Editing a nanobody against a type 11 methyltransferase

The target is a type 11 methyltransferase from Thermincola.

Target sequence: MTKGKEYFDNIAVSWDEKFKPDVNKIEKILDIAKIPDGSTVLDVGTGTGVLVPFLNEAGCRIDAVDISEKMLEVARAKFPGMANFIAADMQSADLQKKYDVVICHNVYPHFSDKELTLKNIFKHLLTGGRLLIAHSASREEVNSRHQANREVKDDVLPPVTELAGLAERSGYKTIYTEDAEVYVYMGGKE

Starting nanobody, numbered sequentially along the chain: QVQLQESGGGLVQPGGSLTLSCAASGYKLILSIVGWFRQAPGKENEGVAAINVLYGSTTYADSVKGRFTISRDNAKDTVYLRMNSLKPEDTAIYYCASLRRRIRTGERELYWGQGTQVTVSS

In silico complex, binder last:
Amino acid sequence: MTKGKEYFDNIAVSWDEKFKPDVNKIEKILDIAKIPDGSTVLDVGTGTGVLVPFLNEAGCRIDAVDISEKMLEVARAKFPGMANFIAADMQSADLQKKYDVVICHNVYPHFSDKELTLKNIFKHLLTGGRLLIAHSASREEVNSRHQANREVKDDVLPPVTELAGLAERSGYKTIYTEDAEVYVYMGGKE
Amino acid sequence: QVQLQESGGGLVQPGGSLTLSCAASGYKLILSIVGWFRQAPGKENEGVAAINVLYGSTTYADSVKGRFTISRDNAKDTVYLRMNSLKPEDTAIYYCASLRRRIRTGERELYWGQGTQVTVSS
């Protein structure tokens, strides 16, 4: 099996270089989050399910919510049996469930009423639970992409300190911020 | 417990076809690179085909290009090797291997199946 391993490792290195930015940034965010094995997680704005395979590998029980039925159809086809996919608007939805962790990945600037959404998410956290708002790119990269796309050009990712201030006014206790190669806010419900 | 189980081997005539399956239990293949390897009598183990399960990218050994196709079914946590236009030199024990990406450690873990015999003979 030794020759098989060398062949296999060489293929993996080549493919890691090709797909490396997406996976490495997501792994960094999850390393920061340190989500315990077996946690119940809500993935808000899941889209086509980008985080689902990573959360599944981390041992999470996943509900994944998005307003777009079409996005969820794609996610269900890609990741069958890996999450419970829910069509809802998280600004107003009552999922009748509470979570250890709620994650908003690559979605925060698109919330139409950020304060209302953060407050509704707060109601869906268990005591001791955490909100993670993260982007797999720097704030500058996110905003540059949005500025180049007419449909989202006004969806601005603010400095993480501004987000933290709004989250604190919404009941969260800030645990961690990073506004660098990745963008991360983590807040808790005491 | 993590396990890989091959199936679908057997005896086939030259020019025939077989499909091998590699089913995972105890984990999901979605973040794995899965490969098929073979060992013919008296020869070294060689890579045949591999797939990045998440992205669907594939690679093939020159000796099987155009004849073999690797594919996946994420609902069944299974990877397939469809082998067409089989030749006597394709006779070997075929092994499935999975290079699992561990999110919590960033490490890669290698799992092997037990192998399935393919014999191409008239």

All structures and changes in binding described here are predicted, not measured.

The first candidate is Y55->Q/S57->P/G106->H. In the binder's CDR2, Y55 rests on target F19 and S57 on target W15, while G106 in CDR3 has no lasting contact. The predicted effect on binding is favorable, and this becomes the incumbent. Q55 adds a hydrogen bond to the target's F19 backbone, P57 reaches both aromatic rings, and H106 hydrogen-bonds to target D31. Any of these could contribute.

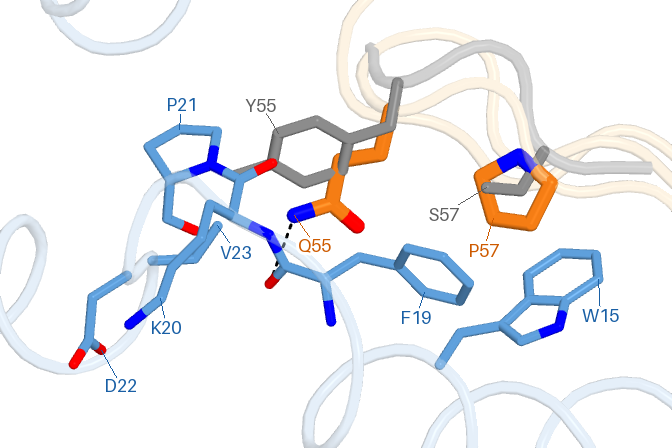
Y55->Q/S57->P near target W15 and F19, with old side chains in gray, new ones in orange and target residues in blue. Here and below, any dashes link polar atoms that lie close in one sampled model; some don't hold up in repeat predictions, and the text doesn't count them.

Next comes I30->V/T59->S/L110->P. Binder I30, in CDR1, lies against target P53, F79 and M82, T59 against target I11 and W15, and L110 against target K5 and F8. If these edits are introduced, binding is expected to weaken. V30 keeps its partners, but S59 trades target I11 for a hydrogen bond to Y7, and P110 loses its contacts. Reduced cover of the target's N-terminal helix is a plausible cause.

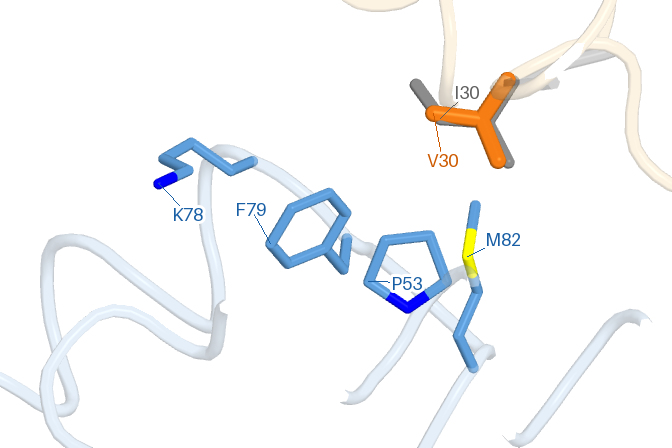
I30->V beside target P53, F79 and M82.

R101->K/H106->R/L110->E alters CDR3, where R101 pairs with target D16 and E27, H106 bonds to target D31, and L110 covers target K5 and F8. The edits make predicted binding weaker. K101 keeps only the D16 salt bridge, R106 finds no stable partner, and E110 hardly reaches the helix. Lysine probably cannot span two acids as arginine's broad guanidinium group does.

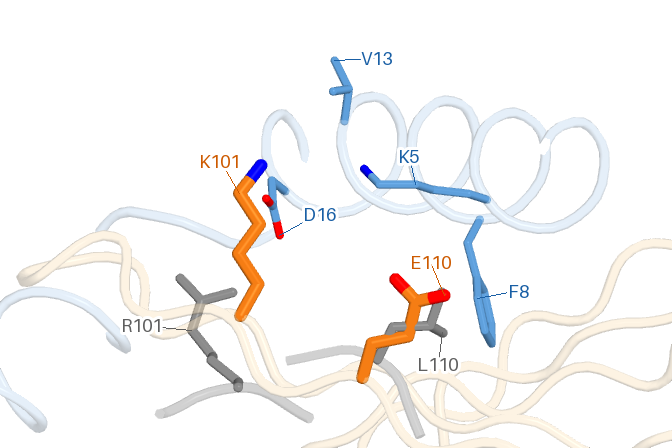
R101->K/L110->E near target K5, F8 and D16, with the old binder overlaid on the new pose.

I30->V/A50->S/H106->G changes the binder residue on target P53, F79 and M82, an alanine grazing target Y7, I11 and W15, and the histidine bonded to target D31. With these edits, modelled binding weakens. V30 again keeps its contacts and S50 only brushes target I11, so the missing D31 bond is the most visible explanation.

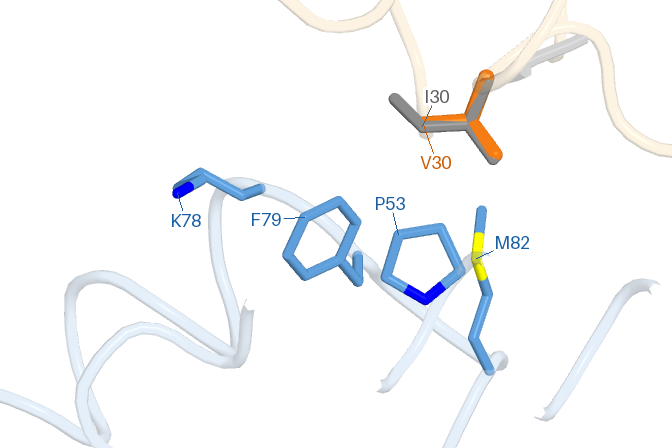
I30->V among target P53, K78, F79 and M82.

In I51->E/R104->H/R108->L, binder I51 only skims target W15. R104 hydrogen-bonds to the backbone of target I35 and A58 and leans on D37, while R108 pairs with target D16. For this binder, the combination is predicted to hinder binding severely. No reliable pose emerges. Removing two arginines and adding an acid may suit these acidic surroundings poorly.

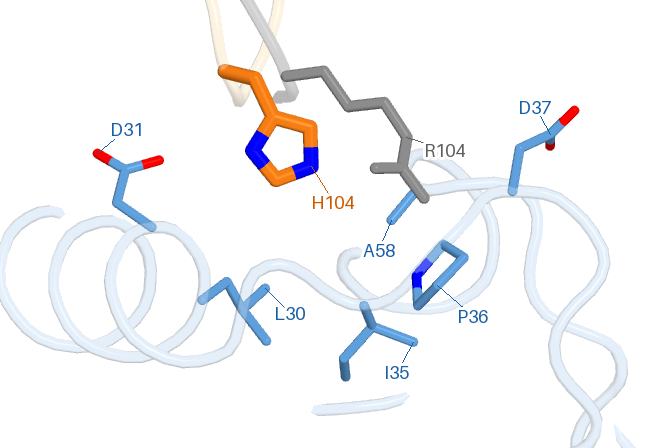
R104->H near target I35, D37 and A58.

I51->M/T59->I/R104->K revisits the binder's marginal contact with target W15, its threonine on target I11 and W15, and its arginine bonded to the target backbone. This variant is predicted to bind less avidly than the incumbent. M51 and I59 preserve the old contacts, but K104 holds only target A58, losing I35 and D37. A single amino group seems a poor substitute for arginine's several hydrogen-bond donors.

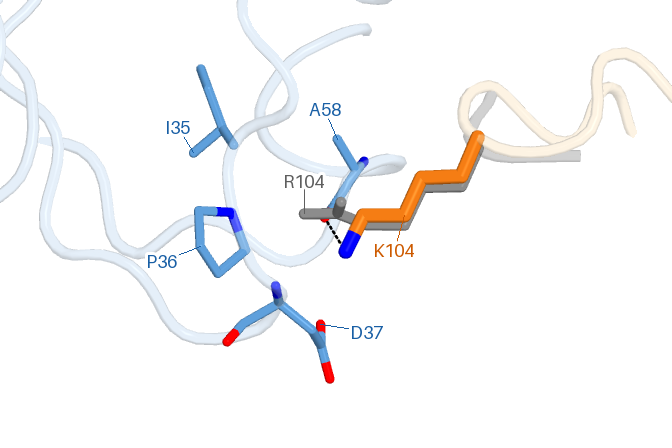
R104->K beside target I35, D37 and A58.

The next candidate is A97->P/R102->T/R104->D. Binder A97 touches target F8, R102 pairs with target E57, and R104 grips the backbone near target D37. The computed effect on binding is strongly detrimental, and no dependable pose is found. Aspartate could repel target D37, threonine cannot form the salt bridge, and proline may distort the base of CDR3.

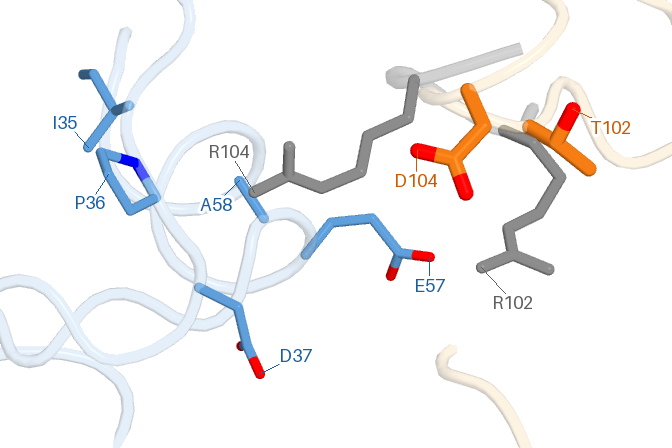
R102->T/R104->D near target D37, E57 and A58.

A50->F/Q55->M/T59->L lies in CDR2. A50 grazes the target's N-terminal helix, Q55 bonds to target F19, and T59 meets target I11 and W15. If these edits are made, binding is expected to stay about the same, so the incumbent remains. F50 settles against target Y7, F8 and I11, but M55 disengages and L59 loses target W15. The gain and losses may cancel.

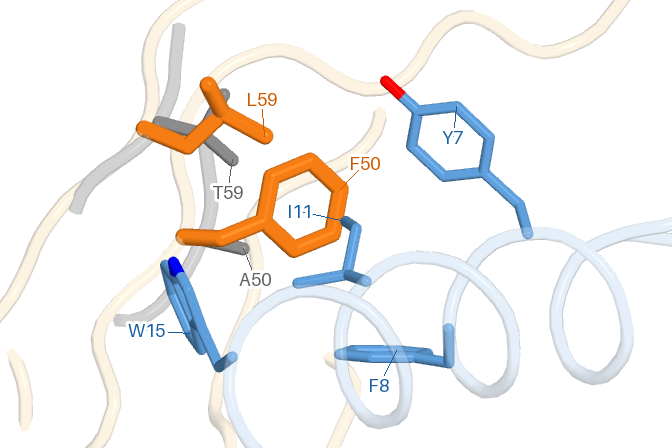
A50->F/T59->L beside target Y7, F8, I11 and W15.

I30->A/L54->Y/I103->V follows. Binder I30 contacts target P53, F79 and M82, L54 contacts target F54 and F79, and I103 contacts target E27, F54 and E57. These edits make predicted binding much stronger, and the candidate becomes the incumbent. Binder Y54 spreads across target V23, P53, F54 and F79 and hydrogen-bonds to the target's V50 backbone, while A30 and V103 each shed a contact. Tyrosine plausibly fills this hydrophobic pocket while satisfying a polar backbone group, though its contribution is not isolated.

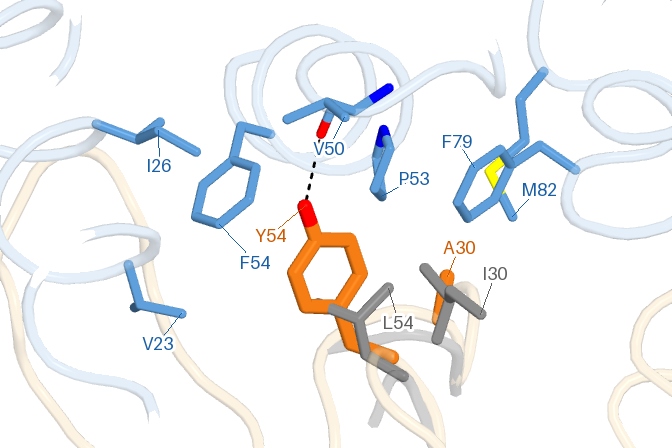
L54->Y/I30->A among target V23, V50, P53, F54, F79 and M82.

Q55->Y/P57->S/V103->I restores three starting residues. Binder Q55 touches target F19, P57 touches target W15 and F19, and V103 lies on target F54 and E57, with a backbone hydrogen bond to the latter. With these reversions, modelled binding weakens. Y55 adds target V23, but S57 loses target F19 and I103 lacks the backbone bond, losses that apparently outweigh the extra packing.

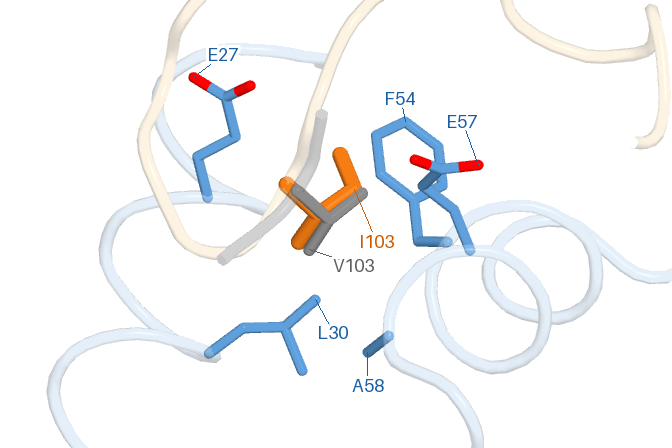
V103->I beside target F54 and E57.

L31->W/L99->R/R104->I replaces a binder leucine on target P53, F54 and E57, another on target F8, and the arginine bonded to target I35 and A58. For this binder, the set is predicted to hinder binding greatly, leaving no trustworthy pose. Tryptophan may be too bulky, arginine puts charge on a hydrophobic patch, and isoleucine's side chain cannot hydrogen-bond.

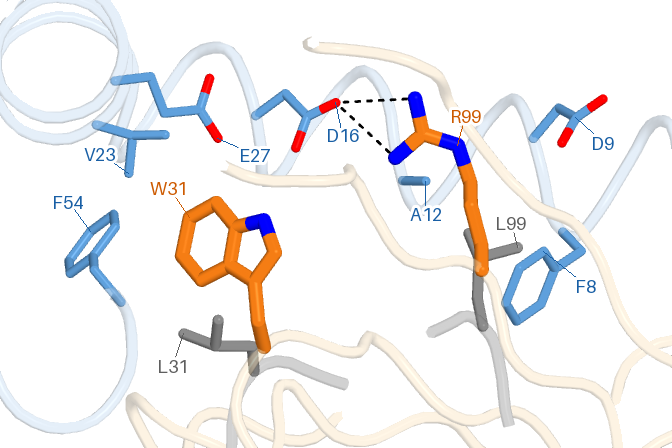
L31->W/L99->R near target F8 and F54.

In L29->I/V34->M/L110->F, binder L29 has no persistent contact, V34 barely reaches target F8, and L110 sits on target K5 and F8. This variant is predicted to bind more avidly than the incumbent, and replaces it. I29 and M34 remain peripheral, while F110 adds target G4, and neighboring contacts reshuffle. A flat ring may fit well over the space that glycine leaves on the helix, although the CDR1 edits could act indirectly.

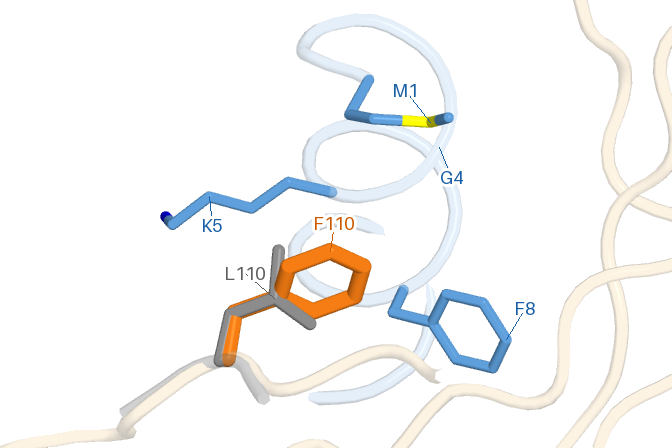
L110->F against target G4, K5 and F8.

Y54->R/L99->G/F110->L changes the binder's tyrosine in the pocket by target P53 and F79, and two residues covering target F8. The predicted effect on binding is highly detrimental, with no convincing pose. Earlier incumbents tolerated L110, so charge in the pocket and the missing side chain at 99 are likelier causes.

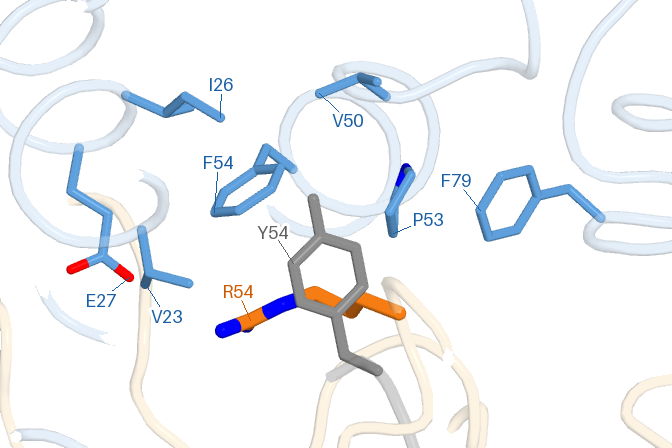
Y54->R among target V23, P53, F54 and F79.

Next is L31->F/R102->K/R108->Y. Binder L31 rests on target P53, F54 and E57, R102 pairs with target E57, and R108 touches target A12 and pairs with D16. If these edits are introduced, binding is expected to weaken sharply. F31 keeps its partners and K102 its salt bridge, while Y108 offers target D16 a hydrogen bond in place of a charge pair. Several contacts slip elsewhere, but the changes only partly explain so large a drop.

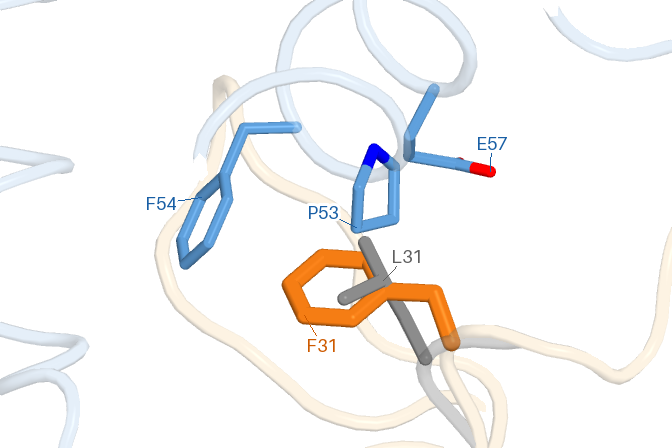
L31->F beside target P53, F54 and E57.

L31->F/R100->K/V103->I edits three binder residues around target E57: L31 and V103 press against it and target F54, while R100 only brushes it. The edits make predicted binding far weaker, and the pose becomes uncertain. Enlarging two side chains on the same patch may crowd it.

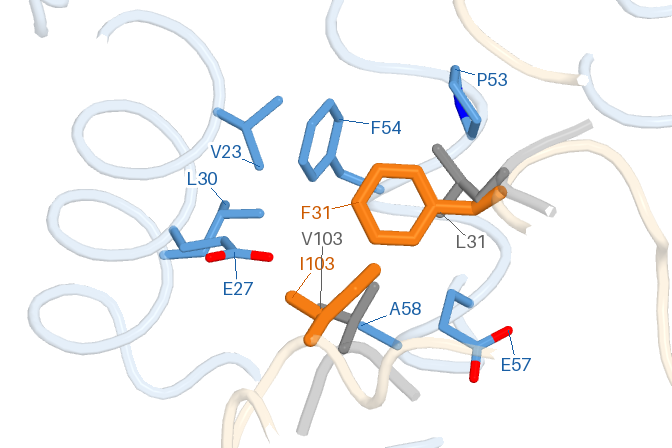
L31->F/V103->I near target P53, F54 and E57.

L31->I/R104->Y/R108->Y swaps the binder leucine on target P53, F54 and E57, the arginine bonded to target I35 and A58, and the arginine paired with target D16. With these edits, modelled binding falls steeply. I31 keeps its partners, and Y104 touches target L30, D31, K34 and A58 but retains only the I35 backbone bond. Y108 again loses the salt bridge. Broader packing seems not to repay two lost positive charges.

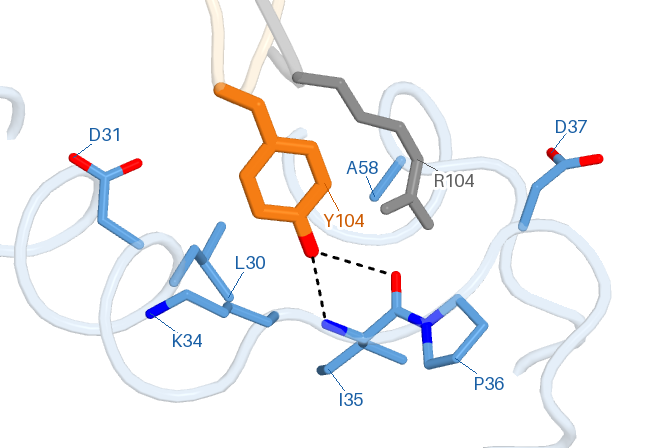
R104->Y among target D31, K34, I35 and A58.

In I33->N/Y54->F/A97->Q, binder I33 nestles among target F8, I11, A12 and W15, Y54 bonds to the backbone of target V50, and A97 touches target F8. For this binder, the edits are predicted to hinder binding badly, and no firm pose results. Two polar amides would face a hydrophobic surface, and phenylalanine lacks the hydroxyl for the backbone bond; either could be costly.

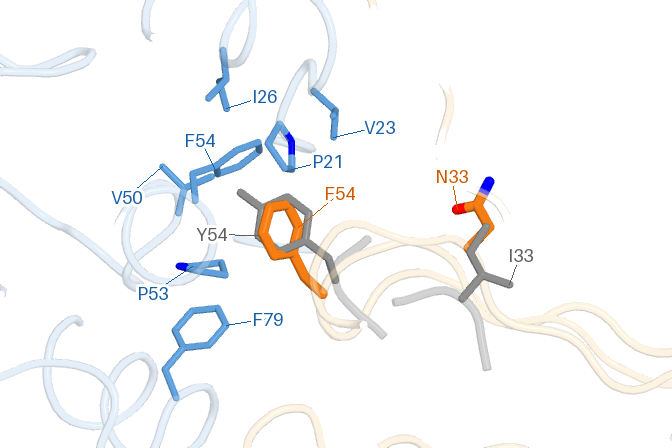
I33->N/Y54->F, shown with target V50, P53, F54 and F79.

L31->T/I33->R/L99->F replaces the binder leucine on target P53, F54 and E57, the isoleucine between target F8 and W15, and the leucine on target F8. This variant is expected to bind far less avidly than the incumbent. Without a credible pose the cause is unclear, but burying arginine among nonpolar side chains is a reasonable suspect.

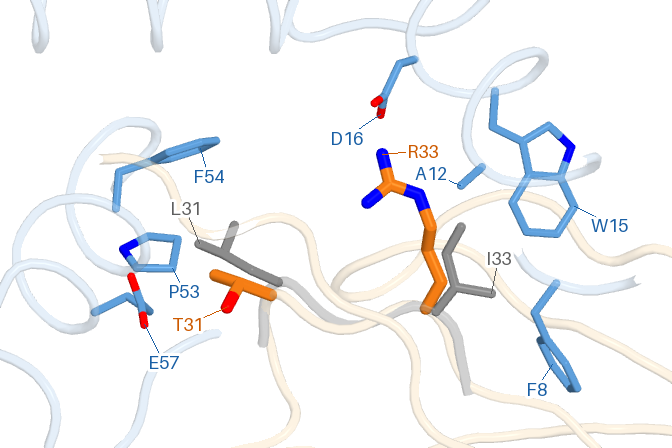
L31->T/I33->R near target F8, W15, P53 and F54, with the variant overlaid on the earlier design's pose.

The best design combines Y55->Q/S57->P/G106->H, I30->A/L54->Y/I103->V and L29->I/V34->M/L110->F. It is predicted to bind far better than the start, with a confidently modelled interface.

Final sequence: QVQLQESGGGLVQPGGSLTLSCAASGYKIALSIMGWFRQAPGKENEGVAAINVYQGPTTYADSVKGRFTISRDNAKDTVYLRMNSLKPEDTAIYYCASLRRRVRTHEREFYWGQGTQVTVSS

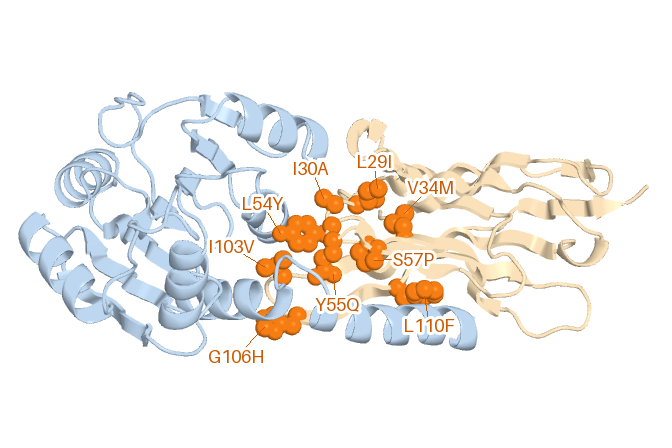
The final complex, with the target in pale blue, the binder in pale orange and side chains that differ from the start as orange spheres.

Because edits were always grouped, preferences at single positions are inferences. The predictions favor nonpolar cover of the target's helix from G4 to W15, supplied by binder I33, A97, L99 and F110, with binder P57 and Q55 extending to target F19. Around target P53, F54 and F79, they favor tyrosine at binder position 54, leucine at 31, and small side chains at 30 and 103.

In the models, the target's acids are best met by binder arginines: R101 for D16 and E27, R102 for E57, R108 for D16, and R104 for the backbone near D37. Binder H106 suits target D31. The predictions argue against replacing those arginines, even with lysine, adding bulk at binder position 31, or putting charged or polar side chains in place of binder I33 and L99.